Fitting a nanobody to ribosomal subunit interface protein

A methionine on a helix of the target, ribosomal subunit interface protein, lies where the starting nanobody's framework meets its CDR1 and CDR3 binding loops.

Target sequence: MTSHFETKLAKIMRFDMIDHDNIKAEVVKYEKEDCYTVRLNVSIIKGSVIRSEASAKDVLTAINEVIEKCLDQIRRVKTKHSVKKPNHN

Starting nanobody: EVQLVESGGGLVQPGGSLTLSCAASGSTSSILLTAWYRQAPGKKRELVAGIISSGGPFYMDSVKGRFTISRDNAKNSVYLQMNSLRAEDTAVYYCAAFIFGNGNLLYWGQGTLVTVSS

The two are predicted to dock like this:
């Protein structure tokens, strides 16, 4: 499977709040299930850790999915500033 | 496992140009992207530019239009062409390789000093 996860990874790296010294992953192969679980932990400068996980039979697919989830989570953290205002919900 | 060796640093005048090289050895087929970072005295290491192994380059705003990153796959090397250099570009420049695996995903070179001064 060809994917653009490297492009999405580059998008993650360009966020100025990322602590580039603390980007960590875990890749686990489950031999019986013939699948991979990929975890990606991206540290935010003076903040929390963005934790993402995906599983797939193909390791590149799992990497693509975990990077997509991580990018979505980072975008949500970026909009967190706007939720400091009272919400009428 | 990869090893990265930077070269090409030196003293250059403002407005000048310099080319940095990053030679990779070891498990180079595992590299997803290669990036240049820099660290000025007293500052945190910051991303400058990168190049995706299956794609193209990207640049941070502070260097866009002045720096060009390129790749020579036959030599397992990545280059950073730095033009229109300014005093604020003075830093130790580090090459880094992003490899998906267990633990830290970035593998760092030892750095090469770039000094922009009259």
């Amino acid at each position: 499977m060809t994917s653009h996860f490297e492009t999405k990874l580059a998008k993650i790296m360009r966020f100025d709040m990322i602590d580039h010294d603390n980007i960590k992953a875990e890749v686990v192969k489950y031999e019986k299930e013939d699948c991979y679980t990929v975890r990606l932990n991206v540290s935010i400068i003076k903040g929390s850790v963005i934790r993402s996980e995906a599983s797939a039979k193909d390791v590149l697919t799992a990497i693509n999915e975990v990077i997509e989830k991580c990018l979505d989570q980072i975008r949500r953290v970026k909009t967190k500033h706007s939720v400091k205002k009272p919400n009428h919900n | 496992e990869v090893q990265l060796v930077e070269s090409g640093g030196g003293l250059v005048q403002p407005g000048g140009s310099l080319t940095l090289s990053c030679a990779a050895s070891g498990s180079t087929s595992s590299i997803l992207l290669t990036a240049w970072y820099r660290q000025a005295p007293g500052k945190k290491r910051e991303l400058v530019a990168g190049i995706i192994s299956s794609g193209g380059p990207f640049y941070m705003d502070s260097v866009k239009g002045r720096f060009t990153i390129s790749r020579d796959n036959a030599k397992n090397s990545v280059y950073l062409q730095m033009n229109s250099l300014r005093a604020e570009d003075t830093a130790v420049y580090y090459c880094a390789a992003f490899i998906f695996g267990n633990g830290n995903l970035l593998y760092w070179g030892q750095g090469t000093l770039v000094t922009v001064s009259s």

Every structure and binding effect described here comes from computation, not from laboratory measurement. Numbering runs sequentially along each chain, not by an antibody scheme, and all edits are to the binder.

The methionine is target M13, touched by binder L33, L47 and F98. Along the same helix, CDR1 covers target F5 and L9, while CDR2 reaches from target E6 to R14. CDR3 makes backbone hydrogen bonds with a target strand at I23 and A25, and sets binder F100 among nonpolar side chains. This nanobody is the first running best.

1. Y59→F/L106→W moves predicted binding sharply downward. In the running best, binder Y59 in CDR2 only grazes target R14, and L106 in CDR3 rests against target H20. The variant cannot be placed reliably on the target. Tryptophan may be too bulky beside the histidine, but neither edit is tested alone.

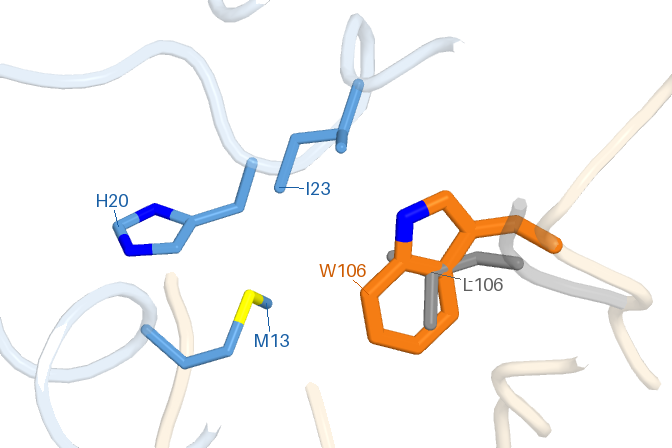
L106→W, with the old side chain in gray, the new one in orange, and target M13, H20 and I23 in blue. The close-ups each come from a single predicted structure, whose polar contacts are dashed; the text goes by what most predictions agree on, which may be fewer bonds.

2. The I52→N/N102→Q variant's predicted affinity sinks below the running best. Binder position 52 in CDR2 keeps target E6 but loses T7, and nearby binder S54 loses its hydrogen bond to E6. In CDR3, the longer glutamine misses the hydrogen bond that N102 makes to the backbone of target V27. Either edit could be responsible.

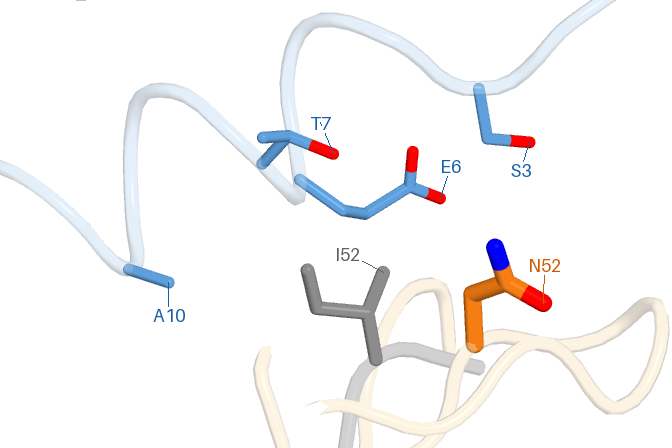
I52→N beside target E6, T7 and A10.

3. If the binder takes on F58→V/N102→R, its engagement with the target is expected to be greatly impaired. Binder F58 in CDR2 lies across target A10 and R14, a span that valine probably cannot cover. Arginine may also forfeit the bond to target V27. With no dependable model of this complex, both explanations are inferences.

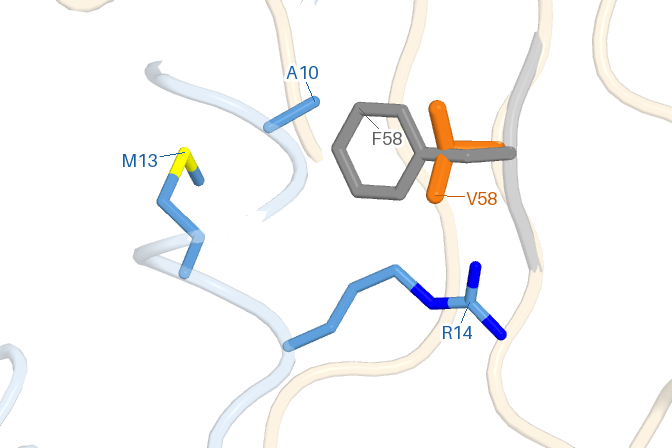
F58→V, with the variant laid onto the earlier design's pose, near target A10, M13 and R14.

4. For F98→Y/N102→S, the computed verdict is much weaker binding than the running best, and the binding geometry is uncertain. Binder F98 in CDR3 sits among target L9, M13 and I23, where an added hydroxyl could be costly to bury. Serine, meanwhile, may be too short to reach target V27.

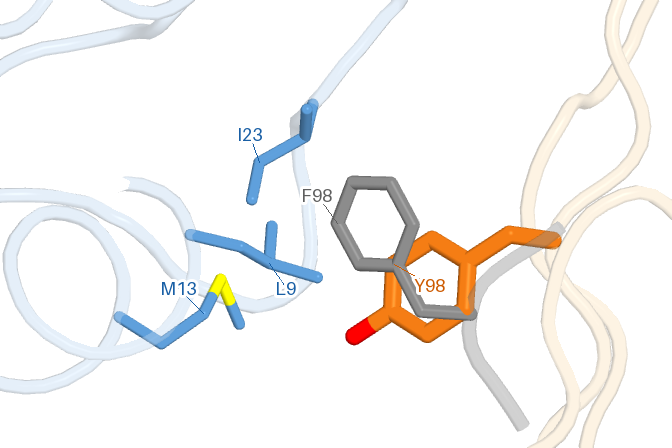
F98→Y among target L9, M13 and I23.

5. In a word, the prediction for N104→P is better. Binder N104 in CDR3 leans on target K24, whereas proline only brushes I23 and K24, and binder F98 and L105 lose some packing too. The contacts do not explain the gain, though proline may hold the loop in a shape suited to the target strand. This design becomes the running best.

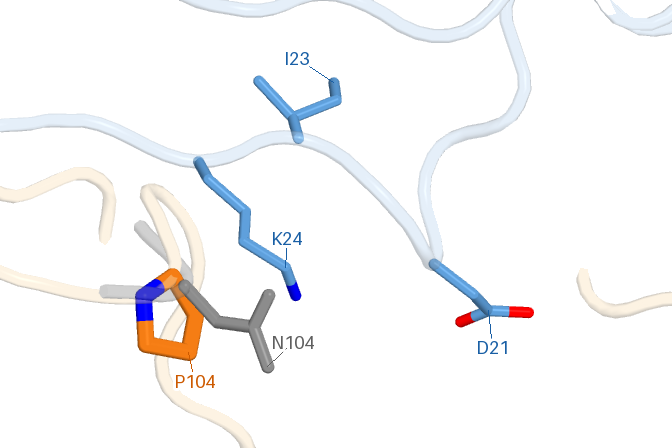
N104→P near target D21, I23 and K24.

6. The F58→M/F100→M/G101→F variant seems, as modelled, to bind far less strongly than the running best, and finds no convincing placement. Binder F100 ordinarily nestles among target A25, V38, L40, I63 and I67. Flexible methionines may be poor substitutes for the rings at 58 and 100, or the new ring at 101 may crowd the target strand.

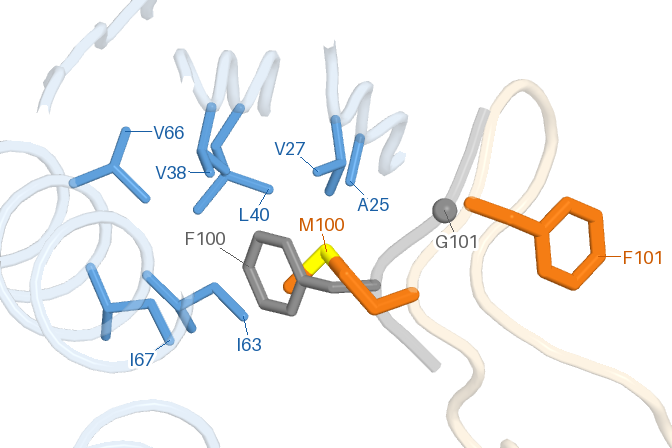
F100→M/G101→F with target A25, V27, V38, L40, I63, V66 and I67.

7. With L32→Q/N102→S, the direction of predicted binding is steeply downward. Binder L32 in CDR1 contacts target F5 and E6, and glutamine would bring a polar amide to that aromatic ring. Serine again replaces the asparagine that bonds to target V27. No trustworthy structure emerges to show the new contacts.

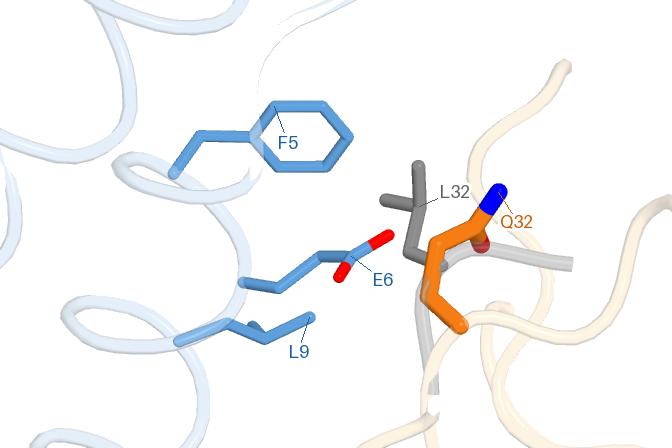
L32→Q beside target F5, E6 and L9.

8. The L33→F variant's computed affinity stays about level with the running best. In CDR1, the phenylalanine meets target L9 and A10 just as leucine does. This patch of helix apparently tolerates a larger nonpolar group without rewarding it, and the edit is not kept.

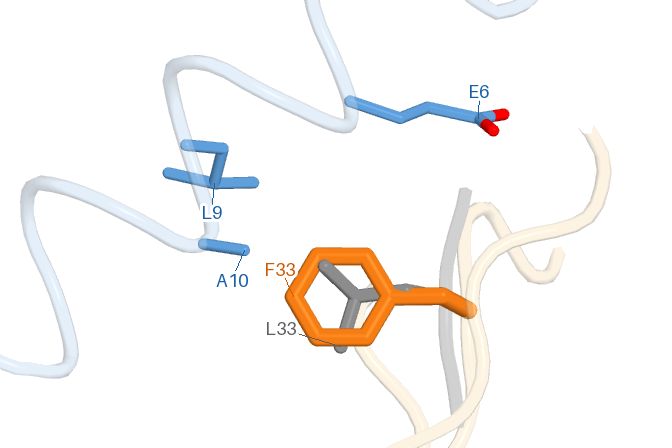
L33→F against target E6, L9 and A10.

9. If the binder takes on G56→I/G101→V, its engagement is predicted to be enhanced. Position 56 in CDR2 has no lasting target contact before or after, and valine, like glycine, only skims target A25 to V27. Elsewhere, binder S53 gains a hydrogen bond to target E6, and the binder's Y59 backbone gains one to target R14, although some packing is lost. The benefit may come indirectly from loop shape. Both edits carry forward.

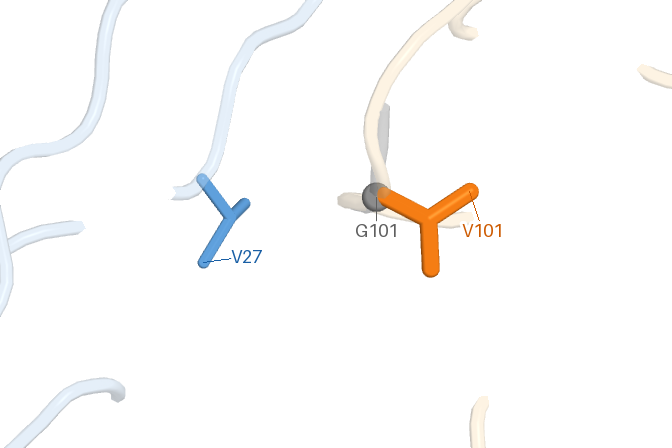
G101→V next to target V27.

10. For L32→Q/N102→T, the prediction is greatly weakened binding relative to the running best. Glutamine still touches target F5 and adds E6, but threonine lets go of target E26 and V27. Binder G103 loses its backbone bond to target A25, and F100 loses target L40 and V66, suggesting that CDR3 loosens as a whole.

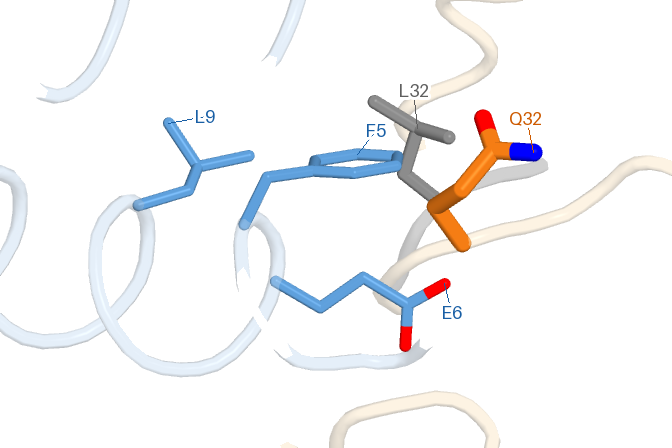
L32→Q with target F5, E6 and L9.

11. L33→Y is quickly summed up: predicted to be far worse. Tyrosine keeps leucine's contacts with target L9 and A10, while binder Y59 loses its bond to target R14 and F100 slips from target V66. Phenylalanine is tolerated here in the earlier background of design 8, so the likely problem is the hydroxyl near a nonpolar surface.

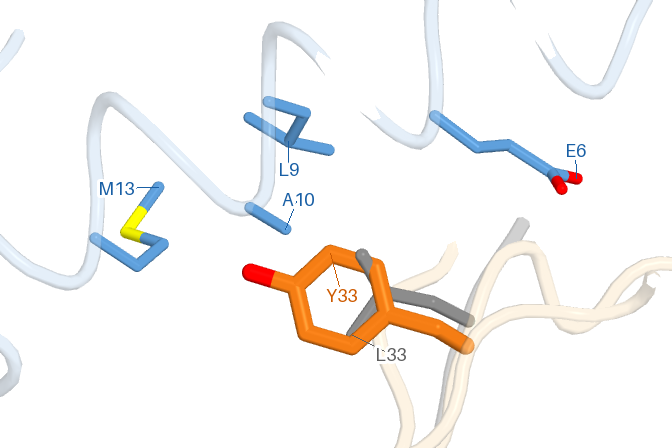
L33→Y near target L9, A10 and M13.

12. It seems from the model that the L32→Y variant binds much less strongly than the running best. The ring keeps target F5 and also reaches E6 and L60, yet binder F100 loses target L40 and V66. Extra bulk in CDR1 may shift the nanobody enough to unseat CDR3, so added local contact need not help.

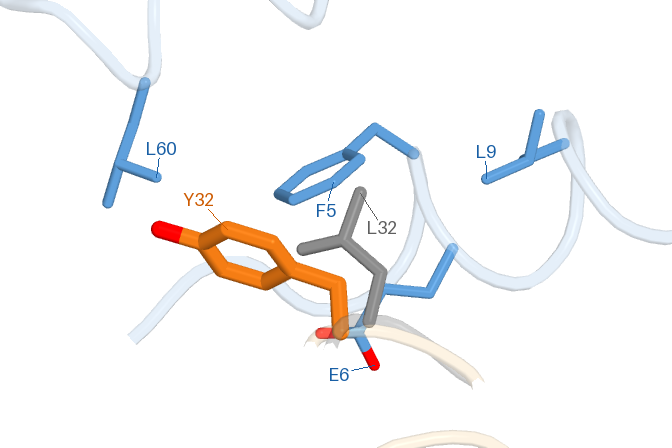
L32→Y among target F5, E6, L9 and L60.

13. L33→V/I52→T/L105→G moves predicted binding upward. Valine meets target L9 and M13 instead of L9 and A10, and threonine stays against target E6, perhaps a more agreeable neighbor for that acid. Glycine gives up both the packing and the backbone bond with target I23, while binder L106 shifts from target I23 to H20. No single edit can take the credit, and all three enter the running best.

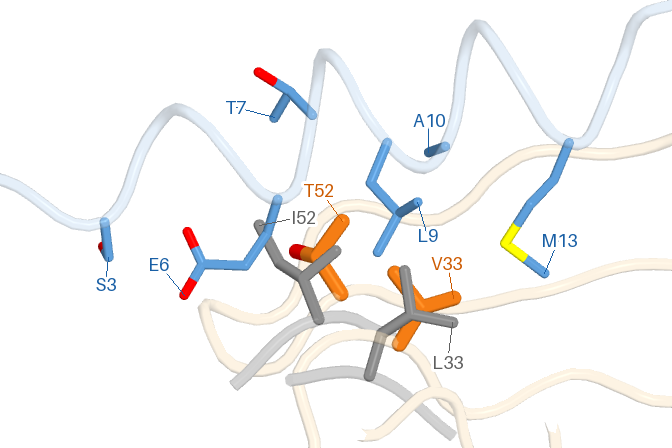
L33→V/I52→T along target E6, T7, L9, A10 and M13.

14. The S54→T variant's affinity is expected to stay roughly level with the running best. Binder S54 in CDR2 now has no persistent contact, and threonine only brushes target M1, S3 and E6. The extra methyl probably lies too near the rim to matter. Serine stays.

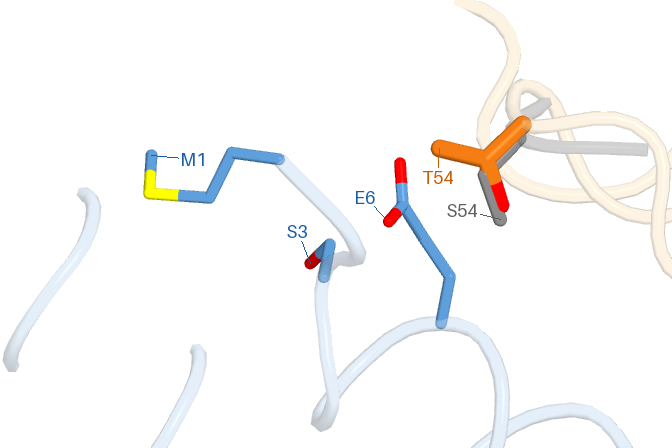
S54→T near target M1, S3 and E6.

15. If the binder takes on L32→V, its modelled engagement is impaired. Valine touches target F5, E6 and L9, as leucine now does. Binder S54 gains a hydrogen bond to target E6, but F100 loses target V27. The shorter, branched side chain may fit the same patch less snugly.

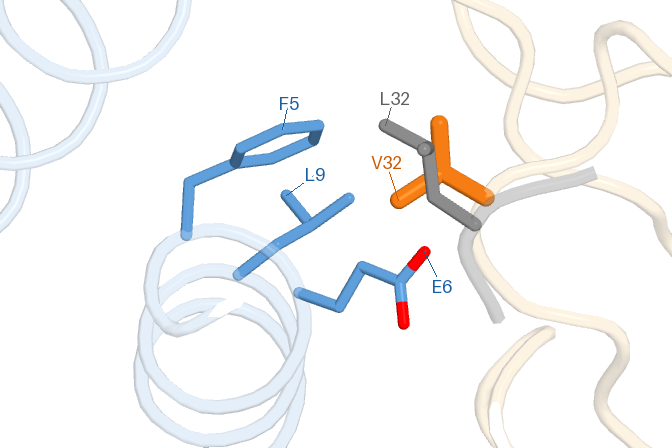
L32→V against target F5, E6 and L9.

16. For P104→N, the computed verdict is weaker binding than the running best. The restored asparagine lightly touches target I23, K24 and A25, where proline grazes only I23, but binder N102 loses its bond to target V27. This reversal agrees with design 5 and supports the idea that proline organizes the loop.

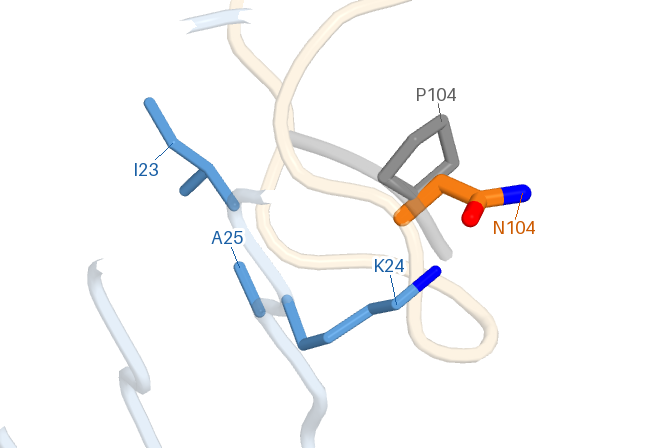
P104→N beside target I23, K24 and A25.

17. In brief, the prediction for L32→M/N102→W is much worse. Methionine keeps target F5 and L9 and trades E6 for I63. Tryptophan lies against target E26 but lacks the hydrogen bond to V27. That loss is a plausible cause, though the methionine may contribute.

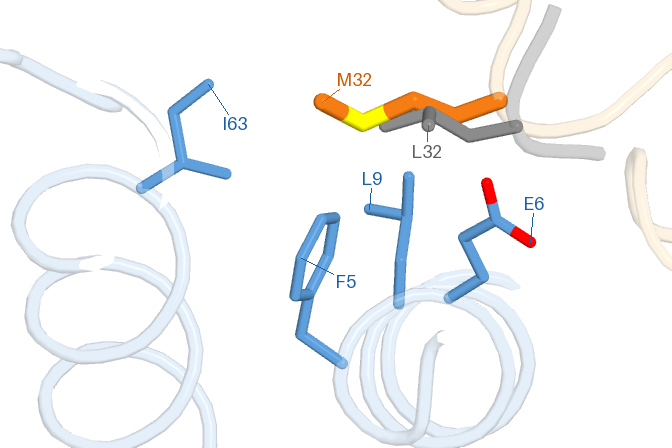
L32→M with target F5, E6, L9 and I63.

18. The L32→Q/I56→N/N102→T variant appears, in the prediction, to bind far less strongly than the running best. Glutamine loses target L9, and position 56 grazes target T7 either way. Threonine preserves the bond to target V27 this time, although binder F100 loses touch with that residue. Keeping this hydrogen bond is evidently not enough, and polarity at 32 is a reasonable suspect.

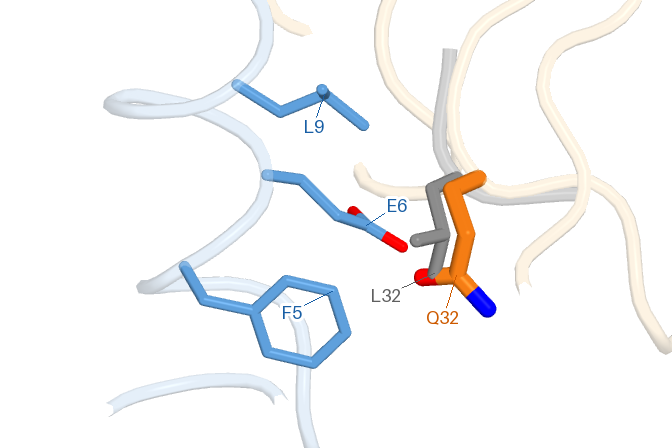
L32→Q near target F5, E6 and L9.

19. L32→N/T52→G/I56→L sends predicted binding sharply downward. Asparagine gains a hydrogen bond to target E6 but leaves L9, glycine scarcely reaches E6, and position 56 still skims target T7. Binder F100 loses target V27 and V66, and N102 loses its hydrogen bond. New polar contacts at the helix seem unable to repay these losses.

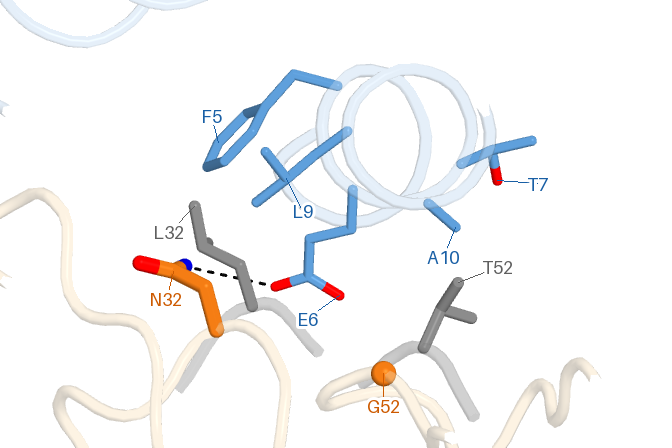
L32→N/T52→G along target F5, E6, T7, L9 and A10.

The overall best is design 13, which carries L33→V/I52→T/G56→I/G101→V/N104→P/L105→G. It is predicted to bind far better than the starting nanobody, and its interface is modelled with confidence.

Final nanobody: EVQLVESGGGLVQPGGSLTLSCAASGSTSSILVTAWYRQAPGKKRELVAGITSSGIPFYMDSVKGRFTISRDNAKNSVYLQMNSLRAEDTAVYYCAAFIFVNGPGLYWGQGTLVTVSS

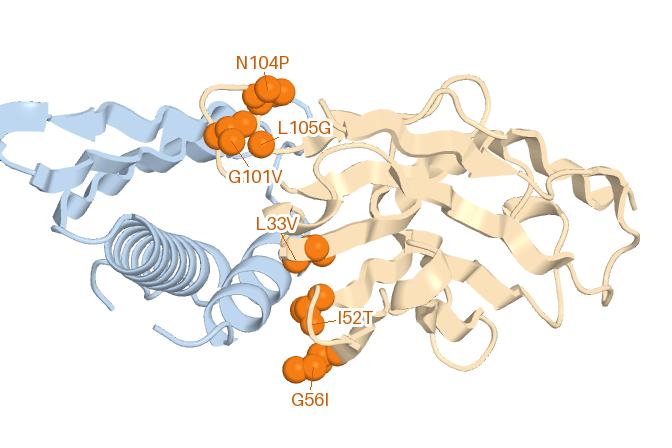
The whole final complex, with the target pale blue, the binder pale orange, and side chains that differ from the start as orange spheres.

Along the target helix, the predictions favor well-fitted nonpolar side chains. Leucine at binder position 32 covers target F5 and L9, and a nonpolar residue at 33, finally valine, meets target L9 and M13. Small polar residues at binder 52 and 53 face target E6, and binder F58 spans target A10 and R14. The framework contributes too, with L47 on target M13, Y37 on target H20 and R45 in a salt bridge with target D21, although no edit tests these.

At the target strands, the favored CDR3 keeps F98 and F100 in nonpolar surroundings, bonds to the backbone of target V27 and A25 through N102 and G103, and has proline at 104. The predictions argue directly against valine or tyrosine at binder 32, tyrosine at 33, and a return to asparagine at 104. Every design that puts a polar amide at 32 or replaces binder F58, F98, F100 or N102 also fares worse, but always alongside other edits, so those cautions are less certain.